The starting design was a 117-residue nanobody modelled against small ubiquitin-related modifier (SUMO), with its CDR2 lying along a target strand and reaching across to the neighbouring helix.

Target sequence: MSDTETKPSSQDGGDKKDGEYIKLKVIGQDSSEIHFKVKMTTHLKKLKESYSQRQGVPASTLRFLFEGQRIADNQTPKELGMEDEDVIEVYQEQTGGFWNH

Starting nanobody: EVQLVESGGGLVQPGGSLTLSCAASGFTFSSYNMAWYRQAPGKKRELVAYIDDDGMEYYMKSVKGRFTISRDNAKNSVYLQMNSLRAEDTAVYYCAADESGYYNTYWGQGTLVTVSS

The predicted pose of the binder on its target:
Amino acid sequence: MSDTETKPSSQDGGDKKDGEYIKLKVIGQDSSEIHFKVKMTTHLKKLKESYSQRQGVPASTLRFLFEGQRIADNQTPKELGMEDEDVIEVYQEQTGGFWNH
Amino acid sequence: EVQLVESGGGLVQPGGSLTLSCAASGFTFSSYNMAWYRQAPGKKRELVAYIDDDGMEYYMKSVKGRFTISRDNAKNSVYLQMNSLRAEDTAVYYCAADESGYYNTYWGQGTLVTVSS
């Protein structure tokens, strides 16, 4: 029971448990490195959209991987077991499947 | 009417610190994502730091660990704490606001930061 500091306050989960933030690194194929600080309960769609908007491409053209697994829009860092300084790798989305390189 | 008014720019020595502030009005501040961009002469404007309505923060690599974005929803303000400043941080810094799910951006007029120049 992480710290048992579940405050009854309704501010974003009491700023201890579900409101806790982690720092993630997002690394693109060009070795660019972007640093995010997100809540453990944030749907990662927000990170994917923010990253994609900053790269100037639609999010649908990119795939985001954590430990080799695709991150779905509705997943959260908490659900994926992410920890501080974990890495999200970004690749070009594969469509059609013929030219993977 | 949307207004974003930056302040806090100035001349500072390398290694020094500045705090930029942006006062916002004309929209529901707590529902907006806030950002600091910068533009050096002859360069493209680049996102420096960003904080969404849920508190997610984003930093370009060159400022991570030196710059911190924060917001105060009670004061309708966003801040950029800049530490360990370098000559390459010299630029006009712009406050920006966008709304989740919308791609239009509101811009401030900018505040100049000069490091050792």

Nothing was measured: every structure and every effect on binding was a model's prediction. Residues are numbered sequentially along each chain, not by an antibody scheme.

The binder's Glu57 and Tyr59 paired backbone to backbone with target Lys37 and His35, while its Met56 and Tyr58 rested between strand and helix. Binder Asp52, Asp53 and Asp54 formed salt bridges with target Lys46, as did Asp98 of CDR3 with target Arg54. Each trial altered the template, meaning the best design up to that point, and was compared with it.

## Trial 1: Asp52

Once Asp52→Trp was made, the binder was predicted to hold the target more loosely. The change removed a carboxylate paired with target Lys46, a plausible cost, although the variant could not be placed reliably.

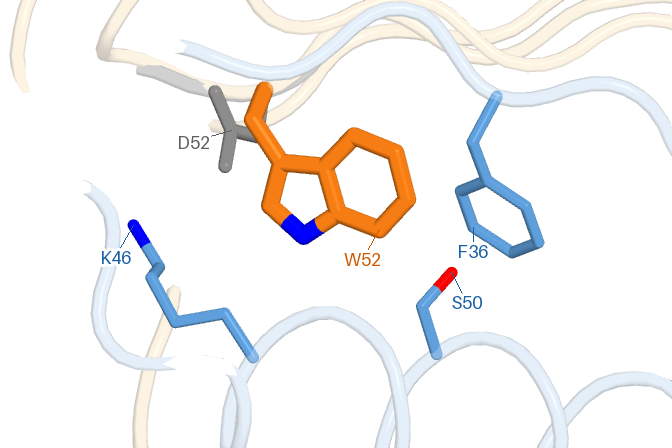
Asp52→Trp laid onto the template's pose near target Phe36, Lys46 and Ser50, with the old side chain gray, the new one orange and target residues blue. Dashes in these pictures mark polar contacts in a single prediction; a bond that most other predictions lack is treated as absent in the text.

## Trial 2: Asp54 and Asp98

With Asp54→Trp and Asp98→Leu in place, predicted binding fell. Uncharged side chains replaced partners of target Lys46 and Arg54. The resulting pose was uncertain, and neither change could be blamed alone.

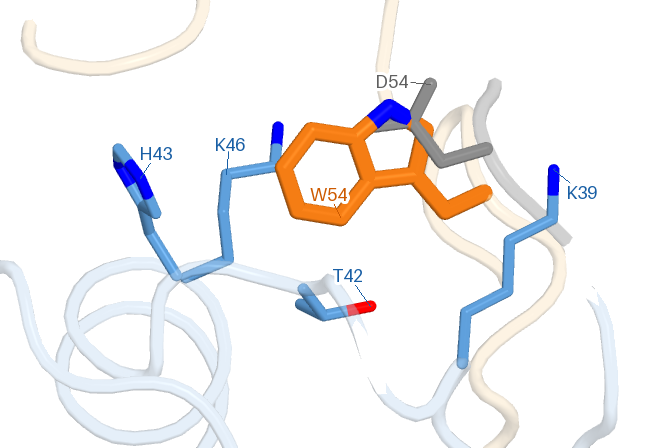
Asp54→Trp near target Lys39, Thr42, His43 and Lys46.

## Trial 3: Ser31 and Glu99

Ser31→Thr with Glu99→Gln amounted to a predicted upgrade, and both entered the template. Position 31, in CDR1, made no lasting contact before or after. In CDR3, Gln99 gained a backbone hydrogen bond to target Gln53, making it the likelier contributor, though it was not tested separately.

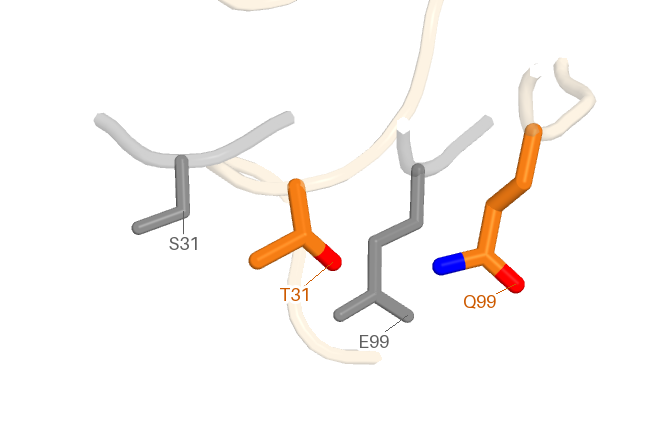
Glu99→Gln and Ser31→Thr, with no target residue near enough to draw.

## Trial 4: Tyr59 and Gly101

Relative to the template, Tyr59→Phe with Gly101→Tyr seemed to strongly disfavor the modelled complex. The original residues had bonded through the backbone to target His35 and Gln53, respectively. CDR3 may have needed glycine's flexibility, but no dependable pose emerged to support that idea.

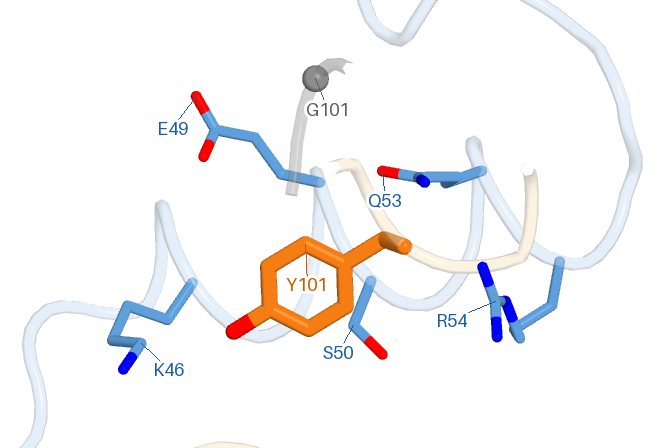
Gly101→Tyr laid onto the template's pose near target Lys46, Glu49, Ser50, Gln53 and Arg54.

## Trial 5: Ser100

After Ser100→Thr, the binder was expected to bind about as before. Serine had grazed target Gln53, whereas threonine leaned on target Glu49, and binder Met56 gained contact with target Lys46. The added contact brought no clear benefit, and serine stayed.

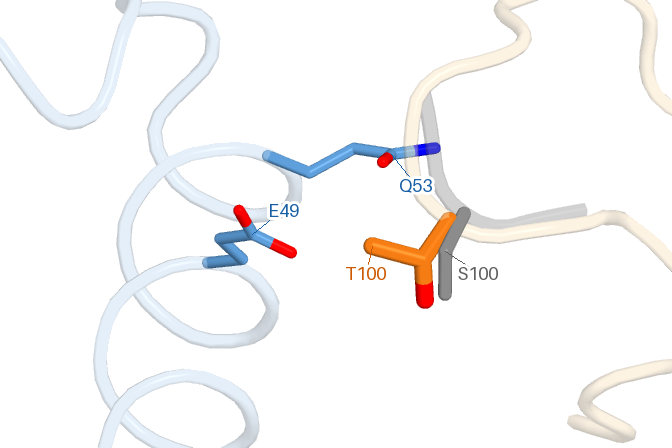
Ser100→Thr beside target Glu49 and Gln53.

## Trial 6: Gln99 and Tyr102

With Gln99→Tyr and Tyr102→Asp in place, computed binding fell sharply. Both CDR3 positions had made backbone hydrogen bonds to target Gln53. The new side chains may have reshaped the loop, but their placement was too uncertain to tell.

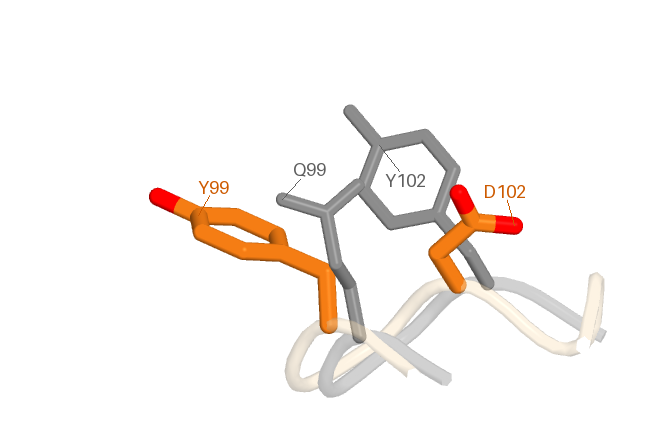
Tyr102→Asp and Gln99→Tyr, with no target residue near enough to draw.

## Trial 7: Tyr58

Tyr58→Met was a large upgrade to predicted binding and joined the template. Methionine kept the ring's contacts with target Ile34, Phe36 and Arg54 and added target Ser50. Binder Tyr50 also gained a hydrogen bond to that serine, while binder Glu57 lost its salt bridge to target Lys37. A flexible, unbranched side chain probably fitted the groove between strand and helix better than a rigid ring.

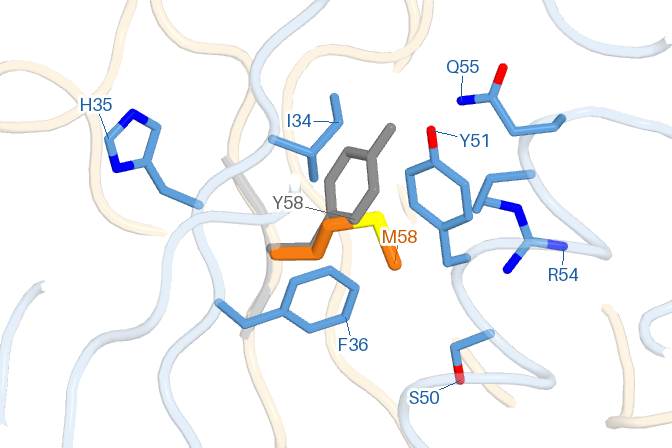
Tyr58→Met among target Ile34, Phe36, Ser50, Tyr51 and Arg54.

## Trial 8: Glu57

Against the new template, Glu57→Thr was predicted to disfavor complex formation strongly. The backbone bond to target Lys37 survived, but packing against that lysine disappeared. Threonine was perhaps too short to lie alongside it, and offered no complementary charge.

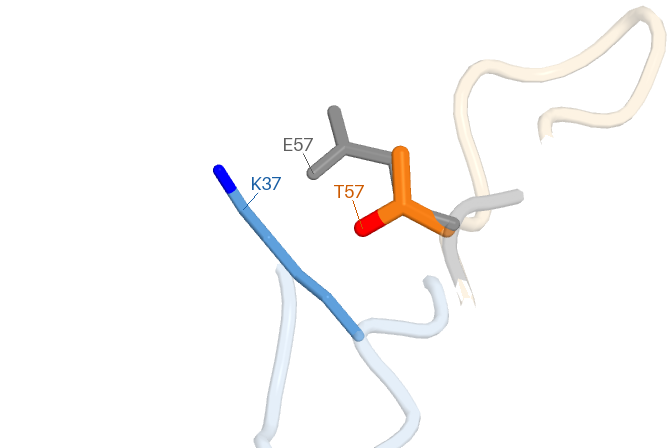
Glu57→Thr beside target Lys37.

## Trial 9: Tyr50 and Met56

Once Tyr50→Gln and Met56→Phe were introduced, the modelled binder held far more loosely. Gln50 gave up tyrosine's contacts with target Ser50 and Arg54, while Phe56 kept methionine's neighbours and added target Ser50. Binder Asp98 lost its salt bridge to target Arg54, although binder Glu57 regained its own. Either lost helix contact or crowding by the new ring could have been responsible.

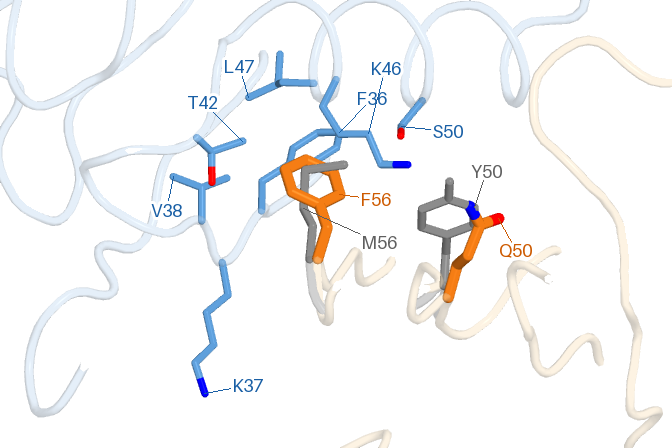
Met56→Phe and Tyr50→Gln with target Phe36, Val38, Lys46, Leu47 and Ser50.

## Trial 10: Asp52

With Asp52→Glu in place, predicted binding dropped steeply. Glutamate still paired with target Lys46 and now hydrogen-bonded to target Ser50, while binder Tyr50 lost both its bond and its packing there. The charge was unchanged, so the extra methylene apparently disturbed a close fit.

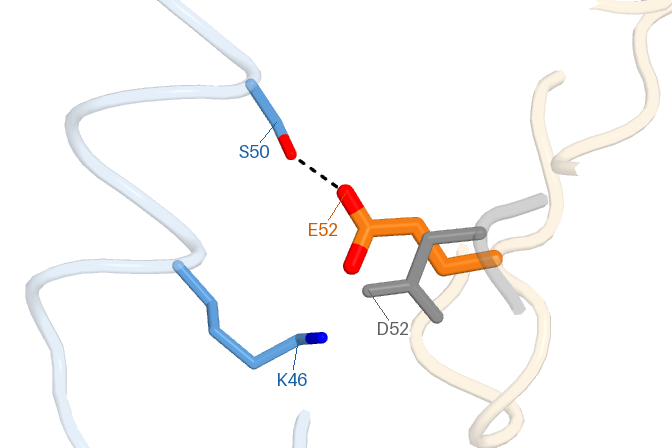
Asp52→Glu beside target Lys46 and Ser50.

## Trial 11: Met58 and Thr105

Met58→Leu with Thr105→Ser was a computed downgrade. Leucine touched target Ile34 and Phe36 but missed Ser50 and Arg54 on the helix. Binder Tyr50 and Gln99 lost their hydrogen bonds, though binder Met60 reached target Ile34. Position 105 stayed off the interface, so leucine's shorter reach was the likelier cause.

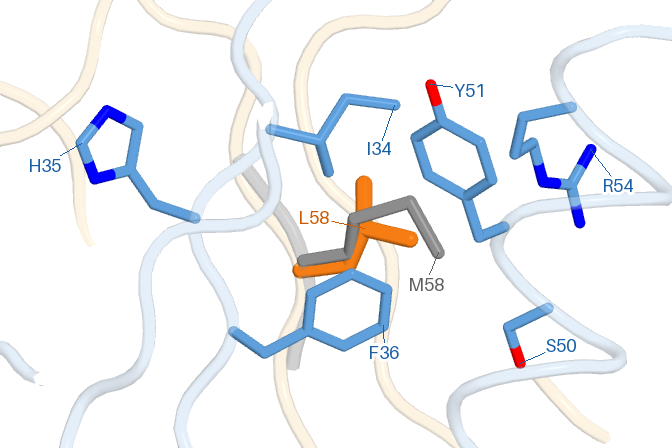
Met58→Leu among target Ile34, Phe36, Ser50 and Arg54.

## Trial 12: Tyr50 and Tyr103

Relative to the template, Tyr50→Thr with Tyr103→Phe left predicted complex formation about level, and neither was kept. Thr50 only brushed target Ser50 and Arg54, without tyrosine's hydrogen bond. Phe103 stayed against target Gln53 and added target Gly56, while binder Met60 met target Ile34. Either gains offset losses, or Tyr50 mattered less than its contacts suggested.

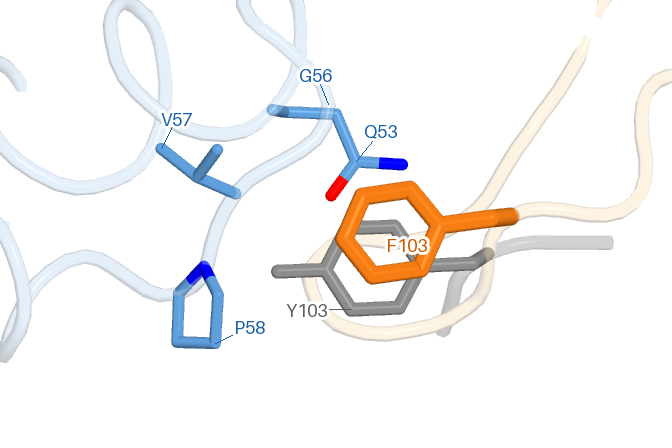
Tyr103→Phe near target Gln53, Gly56, Val57 and Pro58.

## Trial 13: Met58 and Tyr102

After Met58→Phe and Tyr102→Ser, the binder was expected to bind much more loosely. Ser102 preserved the backbone bond to target Gln53, whereas Phe58, like the original tyrosine, missed target Ser50. This pointed toward the ring without isolating it.

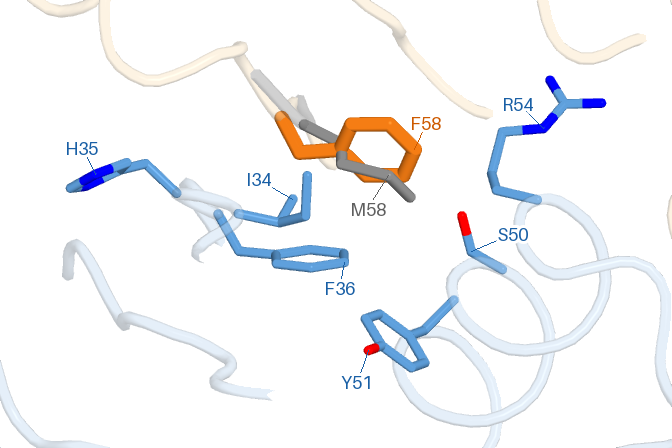
Met58→Phe among target Ile34, Phe36, Ser50 and Arg54.

## Trial 14: Met56

With Met56→Gln in place, modelled binding fell a long way. Methionine had nestled against target Phe36, Val38, Lys46 and Leu47, and glutamine retained only the valine. Though similar in length, the polar side chain was probably ill suited to this largely hydrophobic pocket.

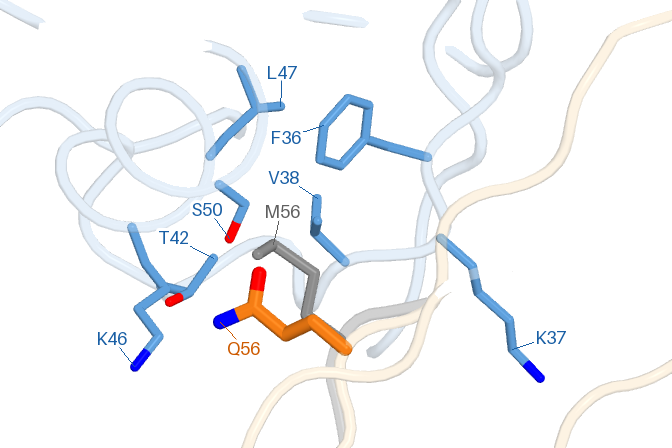
Met56→Gln among target Phe36, Val38, Lys46 and Leu47.

## Trial 15: Asp52 and Tyr59

Asp52→Tyr with Tyr59→Lys was a severe predicted downgrade. Lys59 kept the backbone pairing with target His35. Tyr52 traded the salt bridge to target Lys46 for packing and bonded to target Ser50, while binder Tyr50 came away from the helix. Contacts gained by binder Glu57 and Met60 did not compensate. Bulk at position 52 was again a plausible cause.

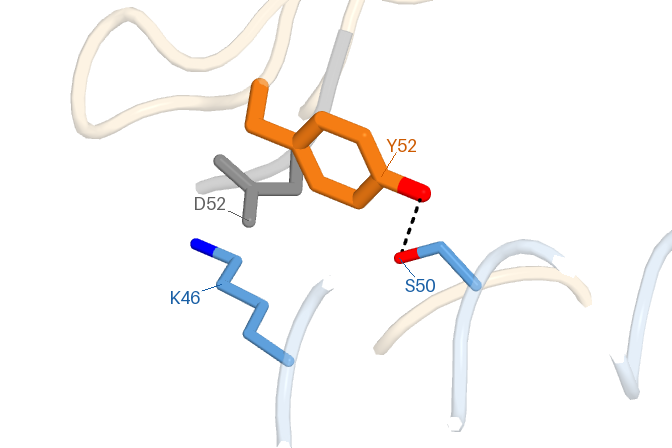
Asp52→Tyr beside target Lys46 and Ser50.

## Trial 16: Glu57 and Gln99

Compared with the template, Glu57→Tyr with Gln99→Tyr appeared to weigh heavily against the computed complex. The replaced residues had engaged target Lys37 and Gln53, respectively. With no trustworthy pose, contacts could not explain the loss.

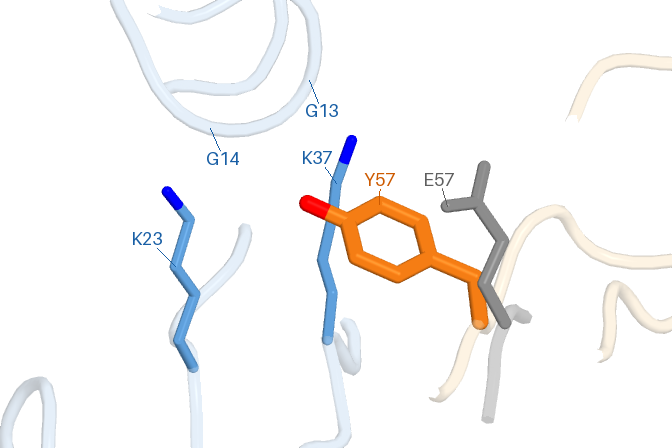
Glu57→Tyr near target Gly13, Gly14, Lys23 and Lys37.

## Trial 17: Met58 and Ser100

Once Met58→Tyr and Ser100→Asn were made, the predicted grip was far looser. Asn100 merely skimmed the target helix. With tyrosine restored, target Ser50 lost its packing with binder position 58 and its hydrogen bond to binder Tyr50, reversing the gains of trial 7.

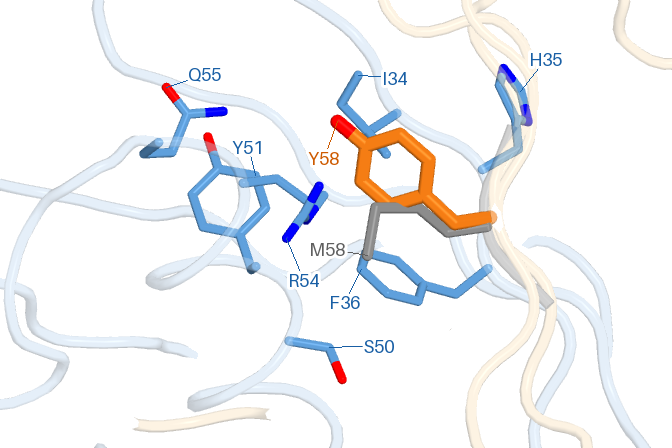
Met58→Tyr among target Ile34, Phe36, Ser50 and Arg54.

## Trial 18: Met58 and Asp98

With Met58→Phe and Asp98→Phe in place, predicted binding fell markedly. The pair removed both a methionine from the groove and the acidic partner of target Arg54. Either could have mattered, and the new pose was unresolved.

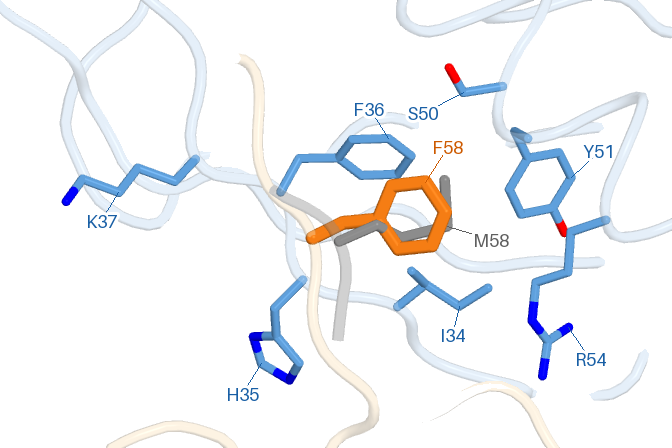
Met58→Phe near target Ile34, Phe36, Lys37, Ser50 and Arg54.

## Trial 19: Asp54

Asp54→Pro was a downgrade to modelled binding. Aspartate had lain against target Lys46 and paired with its charge, but proline scarcely reached it. Binder Asp53 lost its salt bridge too, suggesting that proline also distorted the turn.

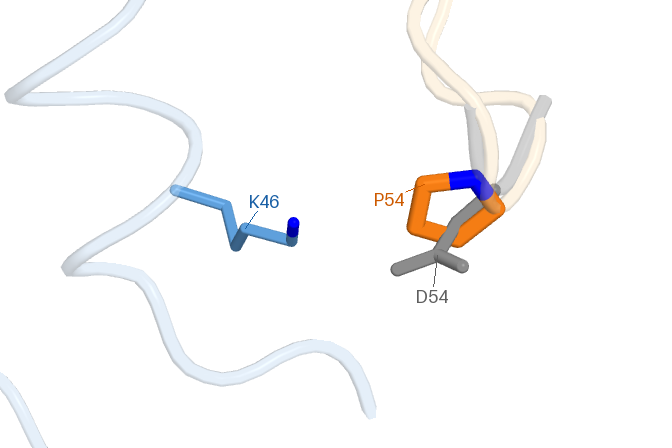
Asp54→Pro beside target Lys46.

## The resulting design

The best design came from trial 7. It carried Ser31→Thr, Tyr58→Met and Glu99→Gln, had a confidently modelled interface, and was predicted to bind far better than the start.

Final nanobody: EVQLVESGGGLVQPGGSLTLSCAASGFTFSTYNMAWYRQAPGKKRELVAYIDDDGMEMYMKSVKGRFTISRDNAKNSVYLQMNSLRAEDTAVYYCAADQSGYYNTYWGQGTLVTVSS

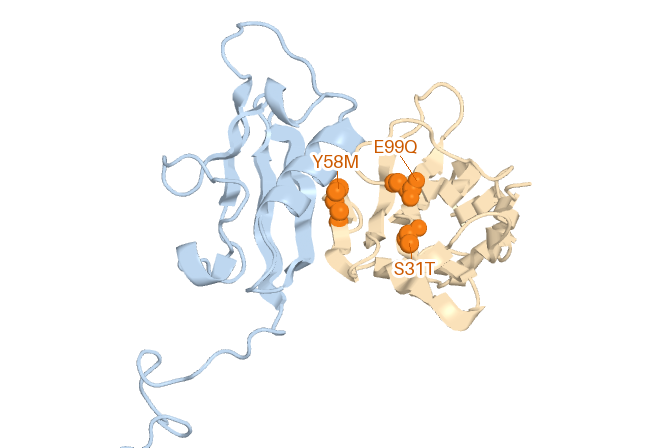
The final complex, with the target pale blue, the binder pale orange and the changed side chains as orange spheres.

The predictions favored a binder that paired its backbone with the target strand through positions 57, 59 and 61, and filled the adjacent groove with flexible hydrophobic side chains. Methionine did best at both 56 and 58, and at 58 it alone reached target Ser50. Around this core they favored acidic residues facing basic ones: aspartates at 52 to 54 for target Lys46, Glu57 along target Lys37, and Asp98 for target Arg54. CDR3 held target Gln53 through backbone bonds at 99, 101 and 102.

The predictions argued against larger residues at 52, even glutamate, and against glutamine at 56, threonine at 57, proline at 54 and rings at 58. Leucine at 58 and tyrosine at 99 or 101 also fared poorly, though only in paired changes. Keeping a charge or a backbone bond was not enough when the side chain's shape no longer suited the site.